# A nanobody against a carboxypeptidase regulatory-like domain-containing protein

Target, from a Methylobacteriaceae bacterium: MSNLNAGKIALAVAAAATMFASLNAPAKAQNLPLVGVWTESVHDAQGKPFAVIVDEFRADGMIHVRMMVTNGITDYVGRYEVASASTITVRFDDYGPKQNCVAVCLPIPPVVPMGVVQTMNVQFPNDYTMVINGEEFHRQM

Starting nanobody: EVQLVESGGGLVQAGESLRLSCAASGSIAFAIKLGWYRQPPGKQREGVAAINFQGIASYAESVKGRFAISKANAKNTVYLQMNSLRPEDTAVYYCKVRFIRSQYWGQGTQVTVSS

Predicted structure:
């Protein structure tokens, strides 16, 4: 191989190796229709909503969960993996905001454990509904 | 996994009070909603009281003013104070703990209110 052809082949092999590594990435996430944005409203004892949970599952294995309440939004980010035909694993790695500063700064604790791998049951009764551990989410179109 | 065990049920006369407890086998600090439900004889399970992660309580109309929900995170316990009990409050009472990704039910405790 000439140096120019070797350099082009090496770049193509590196690009193909990068593309080959991307093609060899676990396809388990693609076996479930998780990718997209899903919503659930959580209701109080009178049936009034007090929180909206928005899940974003990205094709690259990232998960973003937003919890919206009156006068507050908290965001959680992490990774997910498909573990079987009906289970996923999720680990949340960061969240925000971590404090509320008015006169002084008070901490805002997370409502999910950080850095803990959790296994979740998932079902898809139809194209627009996902059930995670018995909680029903609807695809945001 | 979290297991929930209700206690404090029993037979009481109308007008009396009971306090139900729901002890969790794990932390409830991450719970976004904790609630009490009841199933009267021959009827569907219905919501009674709930407390959210911000400490805001809500109640079914039929129990508002008579029942009070509270929690003690340090004890991993949810409470239901039931005052001025009526025969129609007779039911199996269940606690439920909801986390952002999971939920757990207790096995229930019987409350019977005689006239």
């Amino acid at each position: 191989m000439s140096n120019l052809n070797a350099g082009k082949i090496a770049l193509a092999v590196a690009a193909a190796a990068t593309m080959f590594a991307s093609l060899n990435a676990p396809a388990k996430a693609q076996n479930l229709p998780l990718v997209g944005v899903w919503t659930e409203s959580v209701h109080d004892a009178q049936g009034k909503p007090f929180a909206v949970i928005v899940d974003e599952f990205r094709a690259d294995g990232m998960i973003h969960v937003r919890m919206m309440v009156t006068n507050g939004i908290t965001d959680y980010v992490g990774r997910y993996e498909v573990a079987s035909a009906s289970t996923i694993t999720v680990r949340f790695d960061d969240y925000g905001p971590k404090q509320n500063c008015v006169a002084v700064c008070l901490p805002i604790p997370p409502v999910v454990p950080m850095g803990v791998v959790q296994t979740m049951n998932v079902q898809f009764p139809n194209d627009y509904t996902m059930v995670i551990n018995g909680e029903e989410f609807h695809r945001q179109m | 996994e979290v297991q929930l065990v209700e206690s404090g049920g029993g037979l009481v006369q109308a007008g009396e009070s009971l306090r139900l407890s729901c002890a969790a086998s794990g932390s409830i600090a991450f719970a976004i909603k904790l609630g009490w439900y009841r199933q009267p004889p021959g009827k569907q399970r219905e919501g009674v009281a709930a407390i959210n992660f911000q400490g805001i309580a809500s109640y079914a109309e039929s129990v508002k003013g008579r029942f009070a929900i509270s929690k003690a995170n340090a004890k991993n316990t949810v409470y239901l104070q039931m005052n001025s009990l009526r025969p129609e409050d007779t039911a199996v009472y269940y606690c439920k703990v909801r986390f952002i990704r999971s939920q757990y039910w207790g096995q229930g405790t019987q409350v019977t209110v005689s006239s």

The site is a face of strands and the loops beside it. Hydrophobic target residues such as Phe50, Val65, Met67, Met120 and Ile132 lie among the acidic Glu40, Asp55 and Glu135, with loops at Asp44–Gln46, Pro110–Pro113 and Asn133–Gly134.

Every structure and outcome here comes from computation, not measurement. Numbering is sequential along each chain, not by an antibody scheme. Each step edits the binder and is compared with the parent sequence, the best design so far.

## The binder's loops across the strands

Step 1 makes N52Q, F53L and S58E. On the target, Asn52 touches Phe50, Phe53 rests on Met67 and Val69, and Ser58 meets Asp44 and hydrogen-bonds to the Ala45 backbone. The predicted binding outlook is strongly negative. No reliable pose emerges, though glutamate beside Asp44 could be repelled.

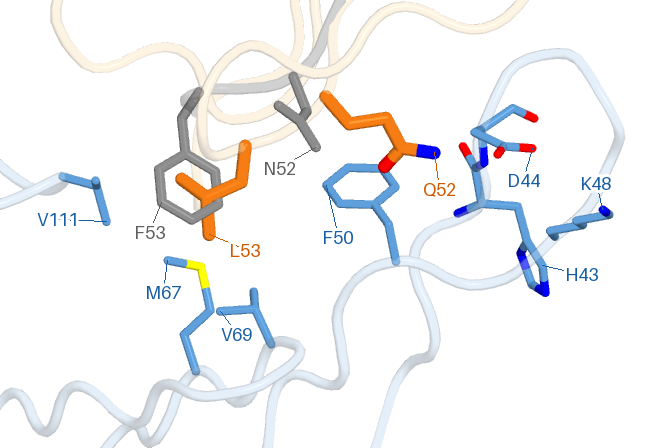
F53L and N52Q laid onto the parent's pose near target Phe50, Met67 and Val69, with old side chains gray, new ones orange and target residues blue. Dashes in these pictures mark polar contacts in a single prediction; the discussion ignores those that don't recur across predictions.

Step 2 combines I32H, A50Y and R101V. Ile32 touches target Val111, and Ala50 grazes Ala45. Arg101 pairs with Asp55, lies on Val65, Met120 and Ile132, and bonds through its backbone to Asn133. Our model suggests that these edits severely hinder recognition. The pose is uncertain, leaving the cause open.

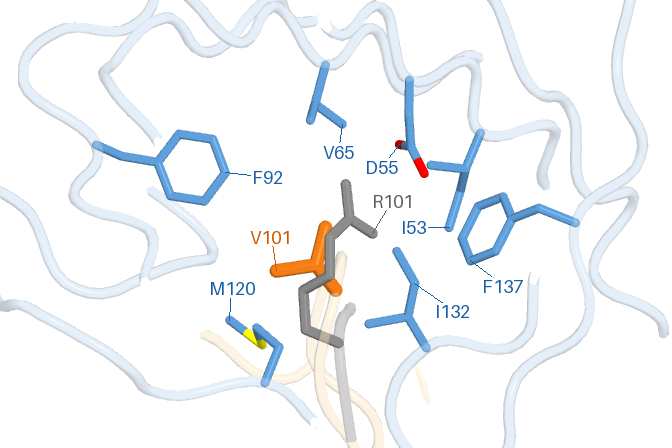
R101V among target Asp55, Val65, Met120 and Ile132.

Step 3 introduces S58D, R98H and S102L. Ser58 holds the target's Ala45 backbone, Arg98 forms salt bridges with Glu40 and Glu135, and Ser102 touches Asn133. Predicted affinity is far lower than the parent's. The model cannot place this binder confidently, but adding an acid while removing a positive charge may suit the acidic site poorly.

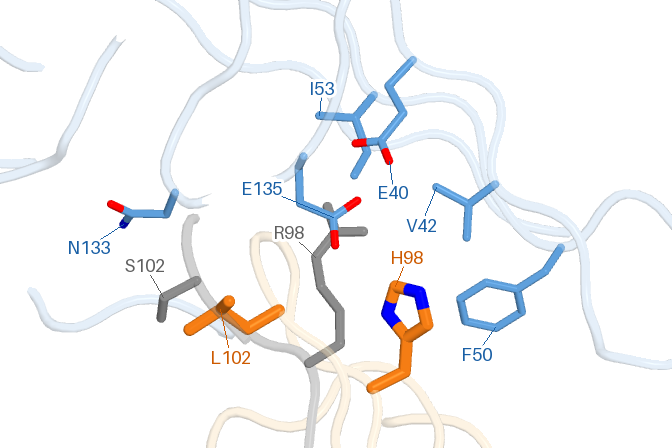
R98H and S102L near target Glu40, Asn133 and Glu135.

Step 4 makes F30Y and I32F. Phe30 covers the target's Pro110–Pro113 loop, and Ile32 touches Val111. The computed binding verdict is steady, so the parent stays. Tyr30 keeps most of the loop, while Phe32 reaches target Val42, Phe50, Ala51, Ile53 and Met67. Losses elsewhere may offset this: binder Tyr59 releases Gln46, and Ile100 leaves target Ile53.

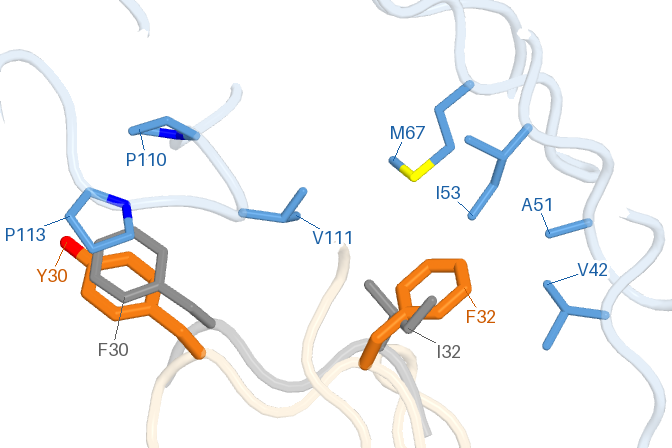
I32F and F30Y with target Val42, Ile53, Met67 and Val111.

Step 5 pairs A50L with R98Y. Ala50 sits just beside target Ala45, and Arg98 bridges Glu40 and Glu135. Relative to the parent, modelled binding deteriorates sharply. No dependable pose shows whether added bulk or lost salt bridges matter more.

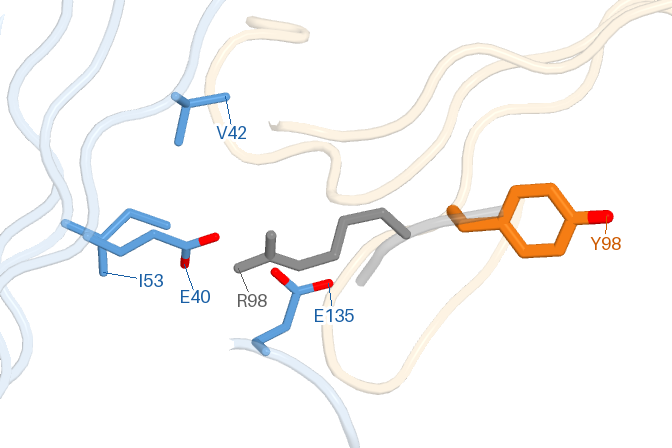
R98Y near target Glu40, Val42 and Glu135.

Step 6 makes Y59F and R98S. Tyr59 bonds through its backbone to target Gln46, and Arg98 pairs with both glutamates. The computed outlook for binding is very poor, with no trustworthy pose. Phenylalanine retains the backbone groups, so suspicion falls on serine, probably too short to reach the acids.

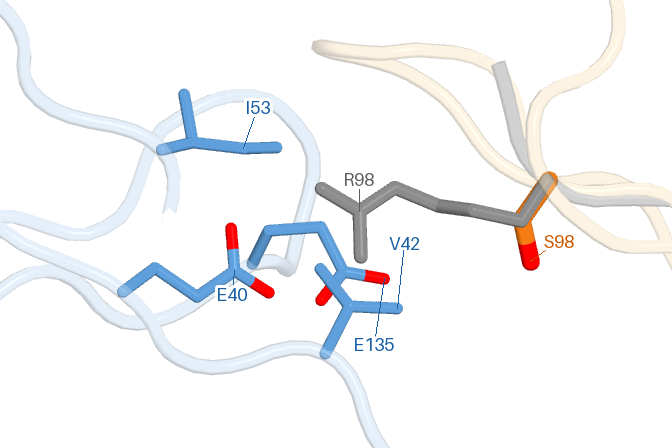
R98S laid onto the parent's pose near target Glu40 and Glu135.

Step 7 combines I32N and Y59Q, at residues touching target Val111 and Gln46, respectively. The model suggests that recognition suffers greatly. The pose is unresolved, though polar asparagine may fit badly in the hydrophobic surroundings of position 32.

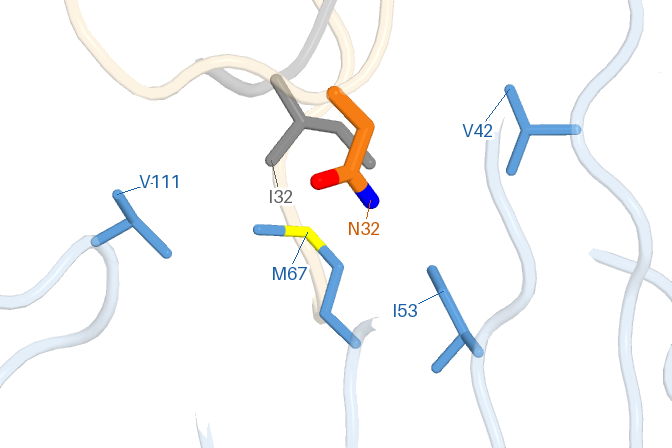
I32N near target Val42, Ile53, Met67 and Val111.

Step 8 pairs F30Y with R98H. Phe30 lies along the target's Pro110–Pro113 loop, and Arg98 holds Glu40 and Glu135. Expected affinity is similar, and the parent stays. Tyr30 keeps the whole loop, while His98 touches Val42 and hydrogen-bonds to Glu135. Binder Ile100 gains Val65 and Tyr76, although Arg101 loses Val65 and its Asn133 bond. The salt bridges thus seem replaceable here, and R98H alone is unlikely to explain step 3.

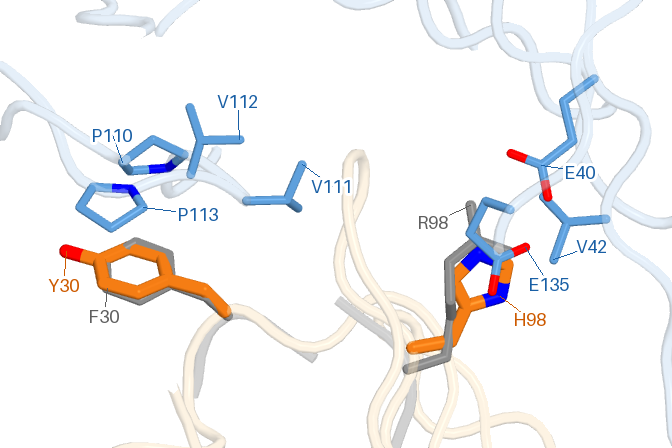
F30Y and R98H with target Pro110–Pro113, Val42 and Glu135.

Step 9 makes S58T and S102R. Ser58 touches target Asp44 and bonds to the Ala45 backbone, while Ser102 touches Asn133. The verdict on predicted binding is much worse. Thr58 keeps Asp44 but loses the hydrogen bond, and Arg102 finds no new partner. The lost bond is a plausible cause, though neither edit is isolated.

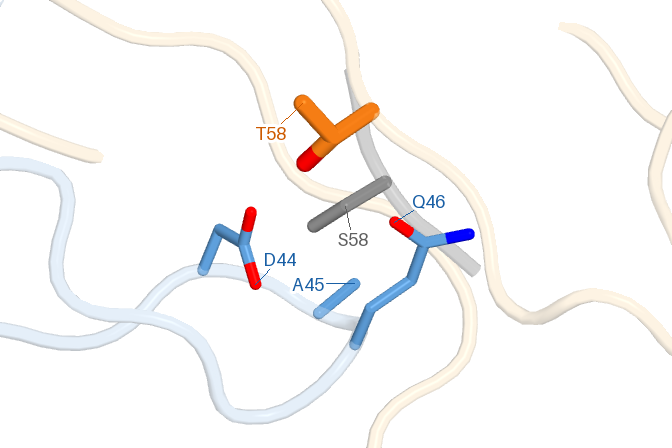
S58T beside target Asp44, Ala45 and Gln46.

## The acidic patch and its neighbors

Step 10 introduces N52T and R98K. Asn52 touches target Phe50, and Arg98 pairs with Glu40 and Glu135. Predicted binding improves, and both edits enter the parent sequence. Thr52 keeps Phe50, while Lys98 keeps both salt bridges and adds Val42. Binder Gln103 gains a backbone bond to Glu135, though Arg101 leaves Val65. Lysine may fit more snugly with the same charge, but threonine could contribute too.

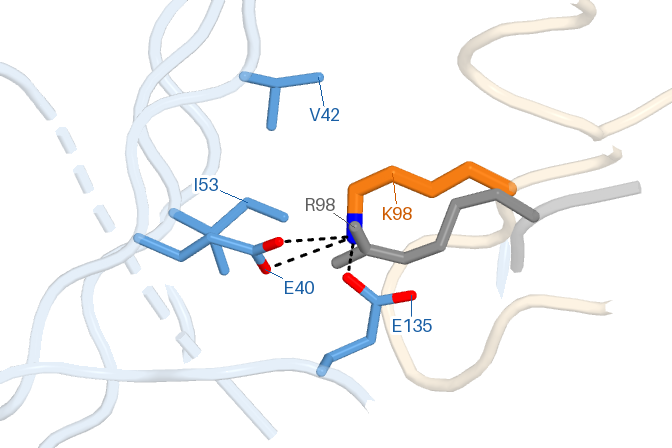
R98K with target Glu40, Val42 and Glu135.

Step 11 makes F30V and Q103H. In this parent, Phe30 touches target Pro109 and Val111, while Gln103 lies on Gly134 and Glu135 and bonds to both. The modelled binding outlook is positive, and both edits carry forward. Val30 retains only Val111. His103 trades the Gly134 bond for a side-chain bond to Glu135, a possible source of the gain. Elsewhere, binder Arg101 regains Val65 and Glu61 releases Gln46.

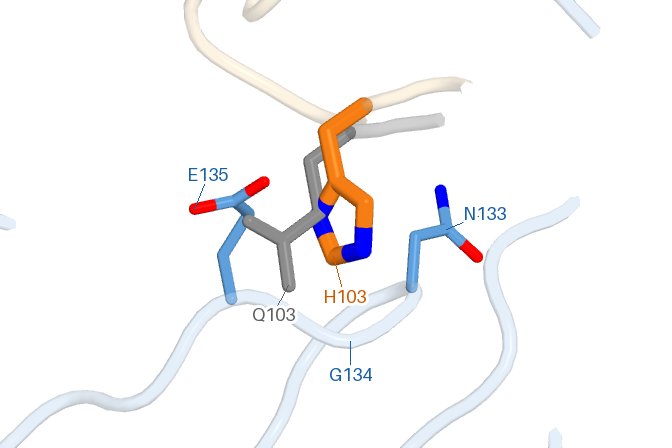
Q103H beside target Asn133, Gly134 and Glu135.

Step 12 combines I32L and Y59V. Ile32 now touches target Met67, and Tyr59 makes its backbone bond to Gln46. Our model suggests that recognition is essentially unaffected, so the parent stays. Leu32 moves to target Phe50 and Ile53, apparently an even hydrophobic exchange. Val59 keeps the bond, which needs no ring.

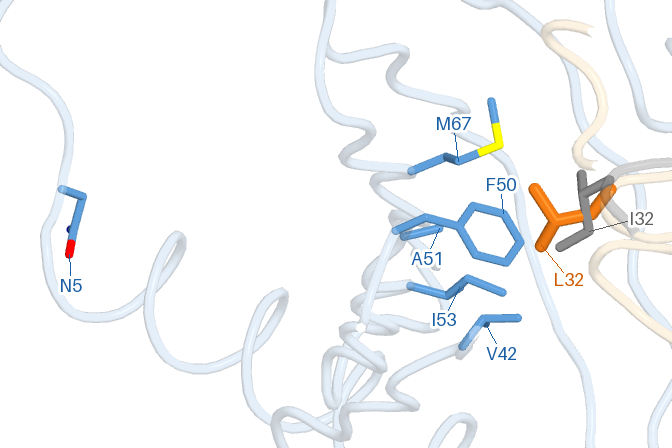
I32L near target Phe50, Ile53 and Met67.

## The hydrophobic patch and the flanking loops

Step 13 makes V30Y, R101L and S102G. Val30 touches target Val111. Arg101 pairs with Asp55, lies on Val65 and Met120, and bonds to Asn133, which Ser102 only brushes. Predicted affinity is higher, and all three edits join the parent. Tyr30 covers Pro110–Pro113, and Gly102 makes little contact. Leu101 gives up the polar bonds but nestles among Val65, Phe92, Met120, Ile132 and Phe137. Broader hydrophobic packing at 30 and 101 probably outweighs the lost salt bridge.

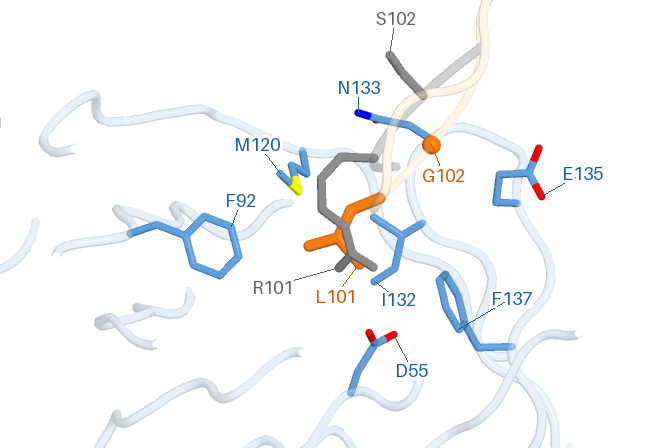
R101L and S102G with target Asp55, Phe92, Met120, Ile132 and Phe137.

Step 14 introduces K33P, S58R and Y59E. Lys33 lies on target Phe50 and bonds to the His43 backbone, while Ser58 bonds to Ala45 and Tyr59 to Gln46. The computed binding verdict is greatly worsened. Pro33 keeps only Phe50, Arg58 forms a salt bridge with Asp44, and Glu59 scarcely reaches Gln46. All three original hydrogen bonds disappear, and the new bridge seems unable to compensate.

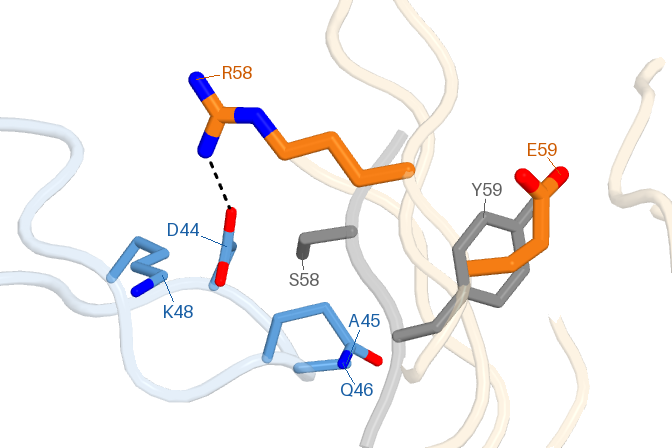
S58R and Y59E beside target Asp44, Ala45 and Gln46.

Step 15 pairs I32M with S58Y. Ile32 touches target Val111, while Ser58 sits against Asp44 and Ala45 and bonds to the latter's backbone. Expected binding falls steeply from the parent's. Met32 shifts to target Ile53 and Met67, and Tyr58 retains only Asp44. Since other hydrophobic residues seem tolerated at 32, losing serine's bond is the likelier cause.

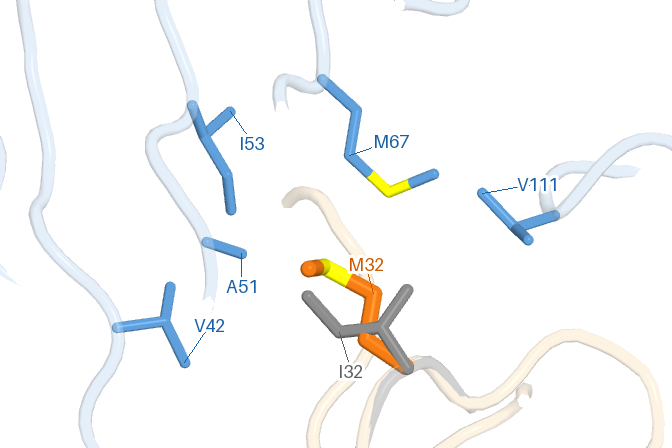
I32M near target Ile53, Met67 and Val111.

Step 16 makes S58I and L101P. Ser58 holds the target's Ala45 backbone, and Leu101 fills the patch around Phe92 and Met120. The predicted outlook for binding is strongly unfavorable, with no credible pose. Isoleucine lacks serine's hydroxyl, and proline could distort CDR3.

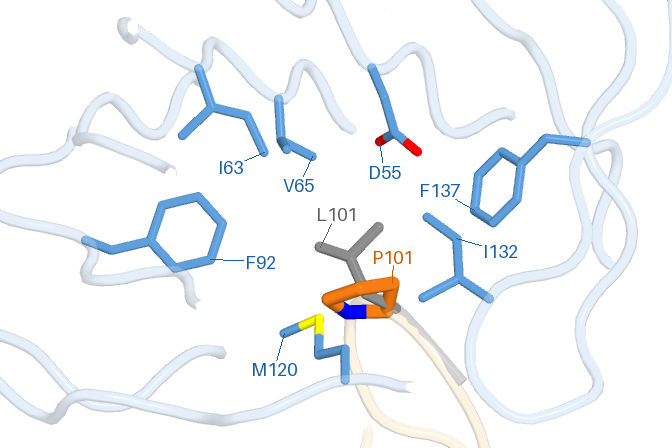
L101P near target Val65, Phe92, Met120 and Phe137.

Step 17 combines Y30A and L101K. Tyr30 spans the target's Pro110–Pro113 loop, and Leu101 occupies the hydrophobic patch. The model suggests much weaker recognition. Ala30 keeps only Val111, while Lys101 pairs with Asp55 but loses Phe92. Binder Lys96 also loses its bridge to Glu135, and Ile100 leaves Tyr76. Reduced packing, along with a charge among hydrophobic residues, may explain the drop.

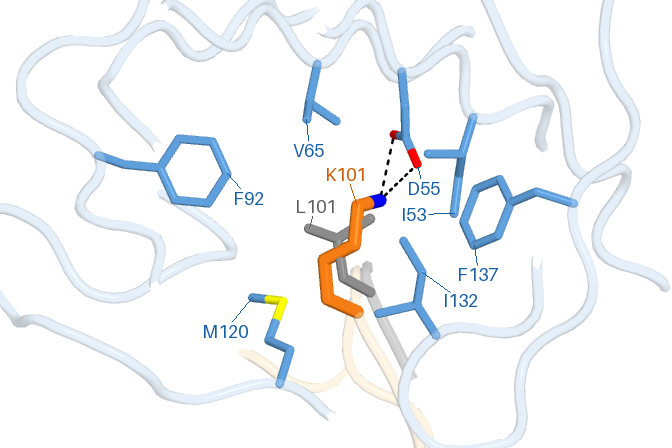
L101K with target Asp55, Val65, Phe92 and Met120.

Step 18 makes Y30L, L101R and G102L. Tyr30 covers target Pro110–Pro113, Leu101 sits in the hydrophobic patch, and Gly102 skims Ile132, Asn133 and Glu135. Modelled affinity is lower than the parent's. Leu30 holds only Val111, and Leu102 touches Asn133. Arg101 restores the Asp55 and Asn133 bonds but misses Ile132 and Phe137. Again, the salt bridge seems not to repay the lost packing.

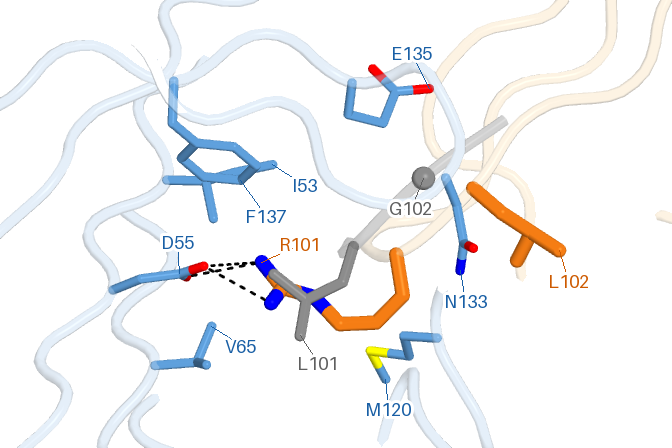
L101R and G102L near target Asp55, Met120, Asn133 and Phe137.

## What this target wants

The best design comes from step 13 and carries F30Y, N52T, R98K, R101L, S102G and Q103H. It is predicted to bind far better than the start, with a confidently modelled interface.

Final nanobody: EVQLVESGGGLVQAGESLRLSCAASGSIAYAIKLGWYRQPPGKQREGVAAITFQGIASYAESVKGRFAISKANAKNTVYLQMNSLRPEDTAVYYCKVKFILGHYWGQGTQVTVSS

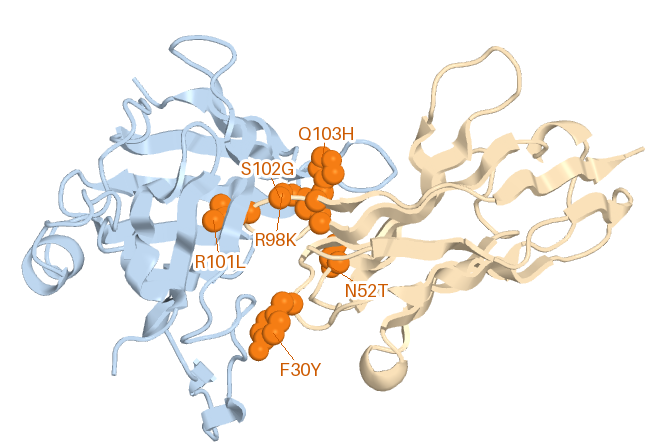
The final complex, with the target pale blue, the binder pale orange and side chains that differ from the start as orange spheres.

Because edits always come in groups, single-position preferences are inferences. The predictions favor a hydrophobic center: binder Leu101 in the target's Phe92, Met120 and Phe137 patch, Ile100 against Val65, Met67 and Tyr76, and Phe53 on Met67 and Val69. Tyrosine at 30 covers the target's Pro110–Pro113 loop, although valine also appears in an improved design. Position 32 accepts several hydrophobic side chains, and glycine serves at 102.

Around that center, they favor binder Lys98 between target Glu40 and Glu135, with Lys96 and His103 also engaging Glu135. Binder Thr52 and Lys33 rest on target Phe50, and Lys33 and Ser58 bond to the backbone of His43 and Ala45. Position 59 works through its backbone and tolerates valine.

They argue most consistently against replacing Ser58, since every variant that does so fares far worse. With less certainty, they also disfavor polar residues at 32, bulk at 50 or 102, serine or tyrosine at 98, proline at 33 or 101, and trading Leu101's packing for a salt bridge to target Asp55.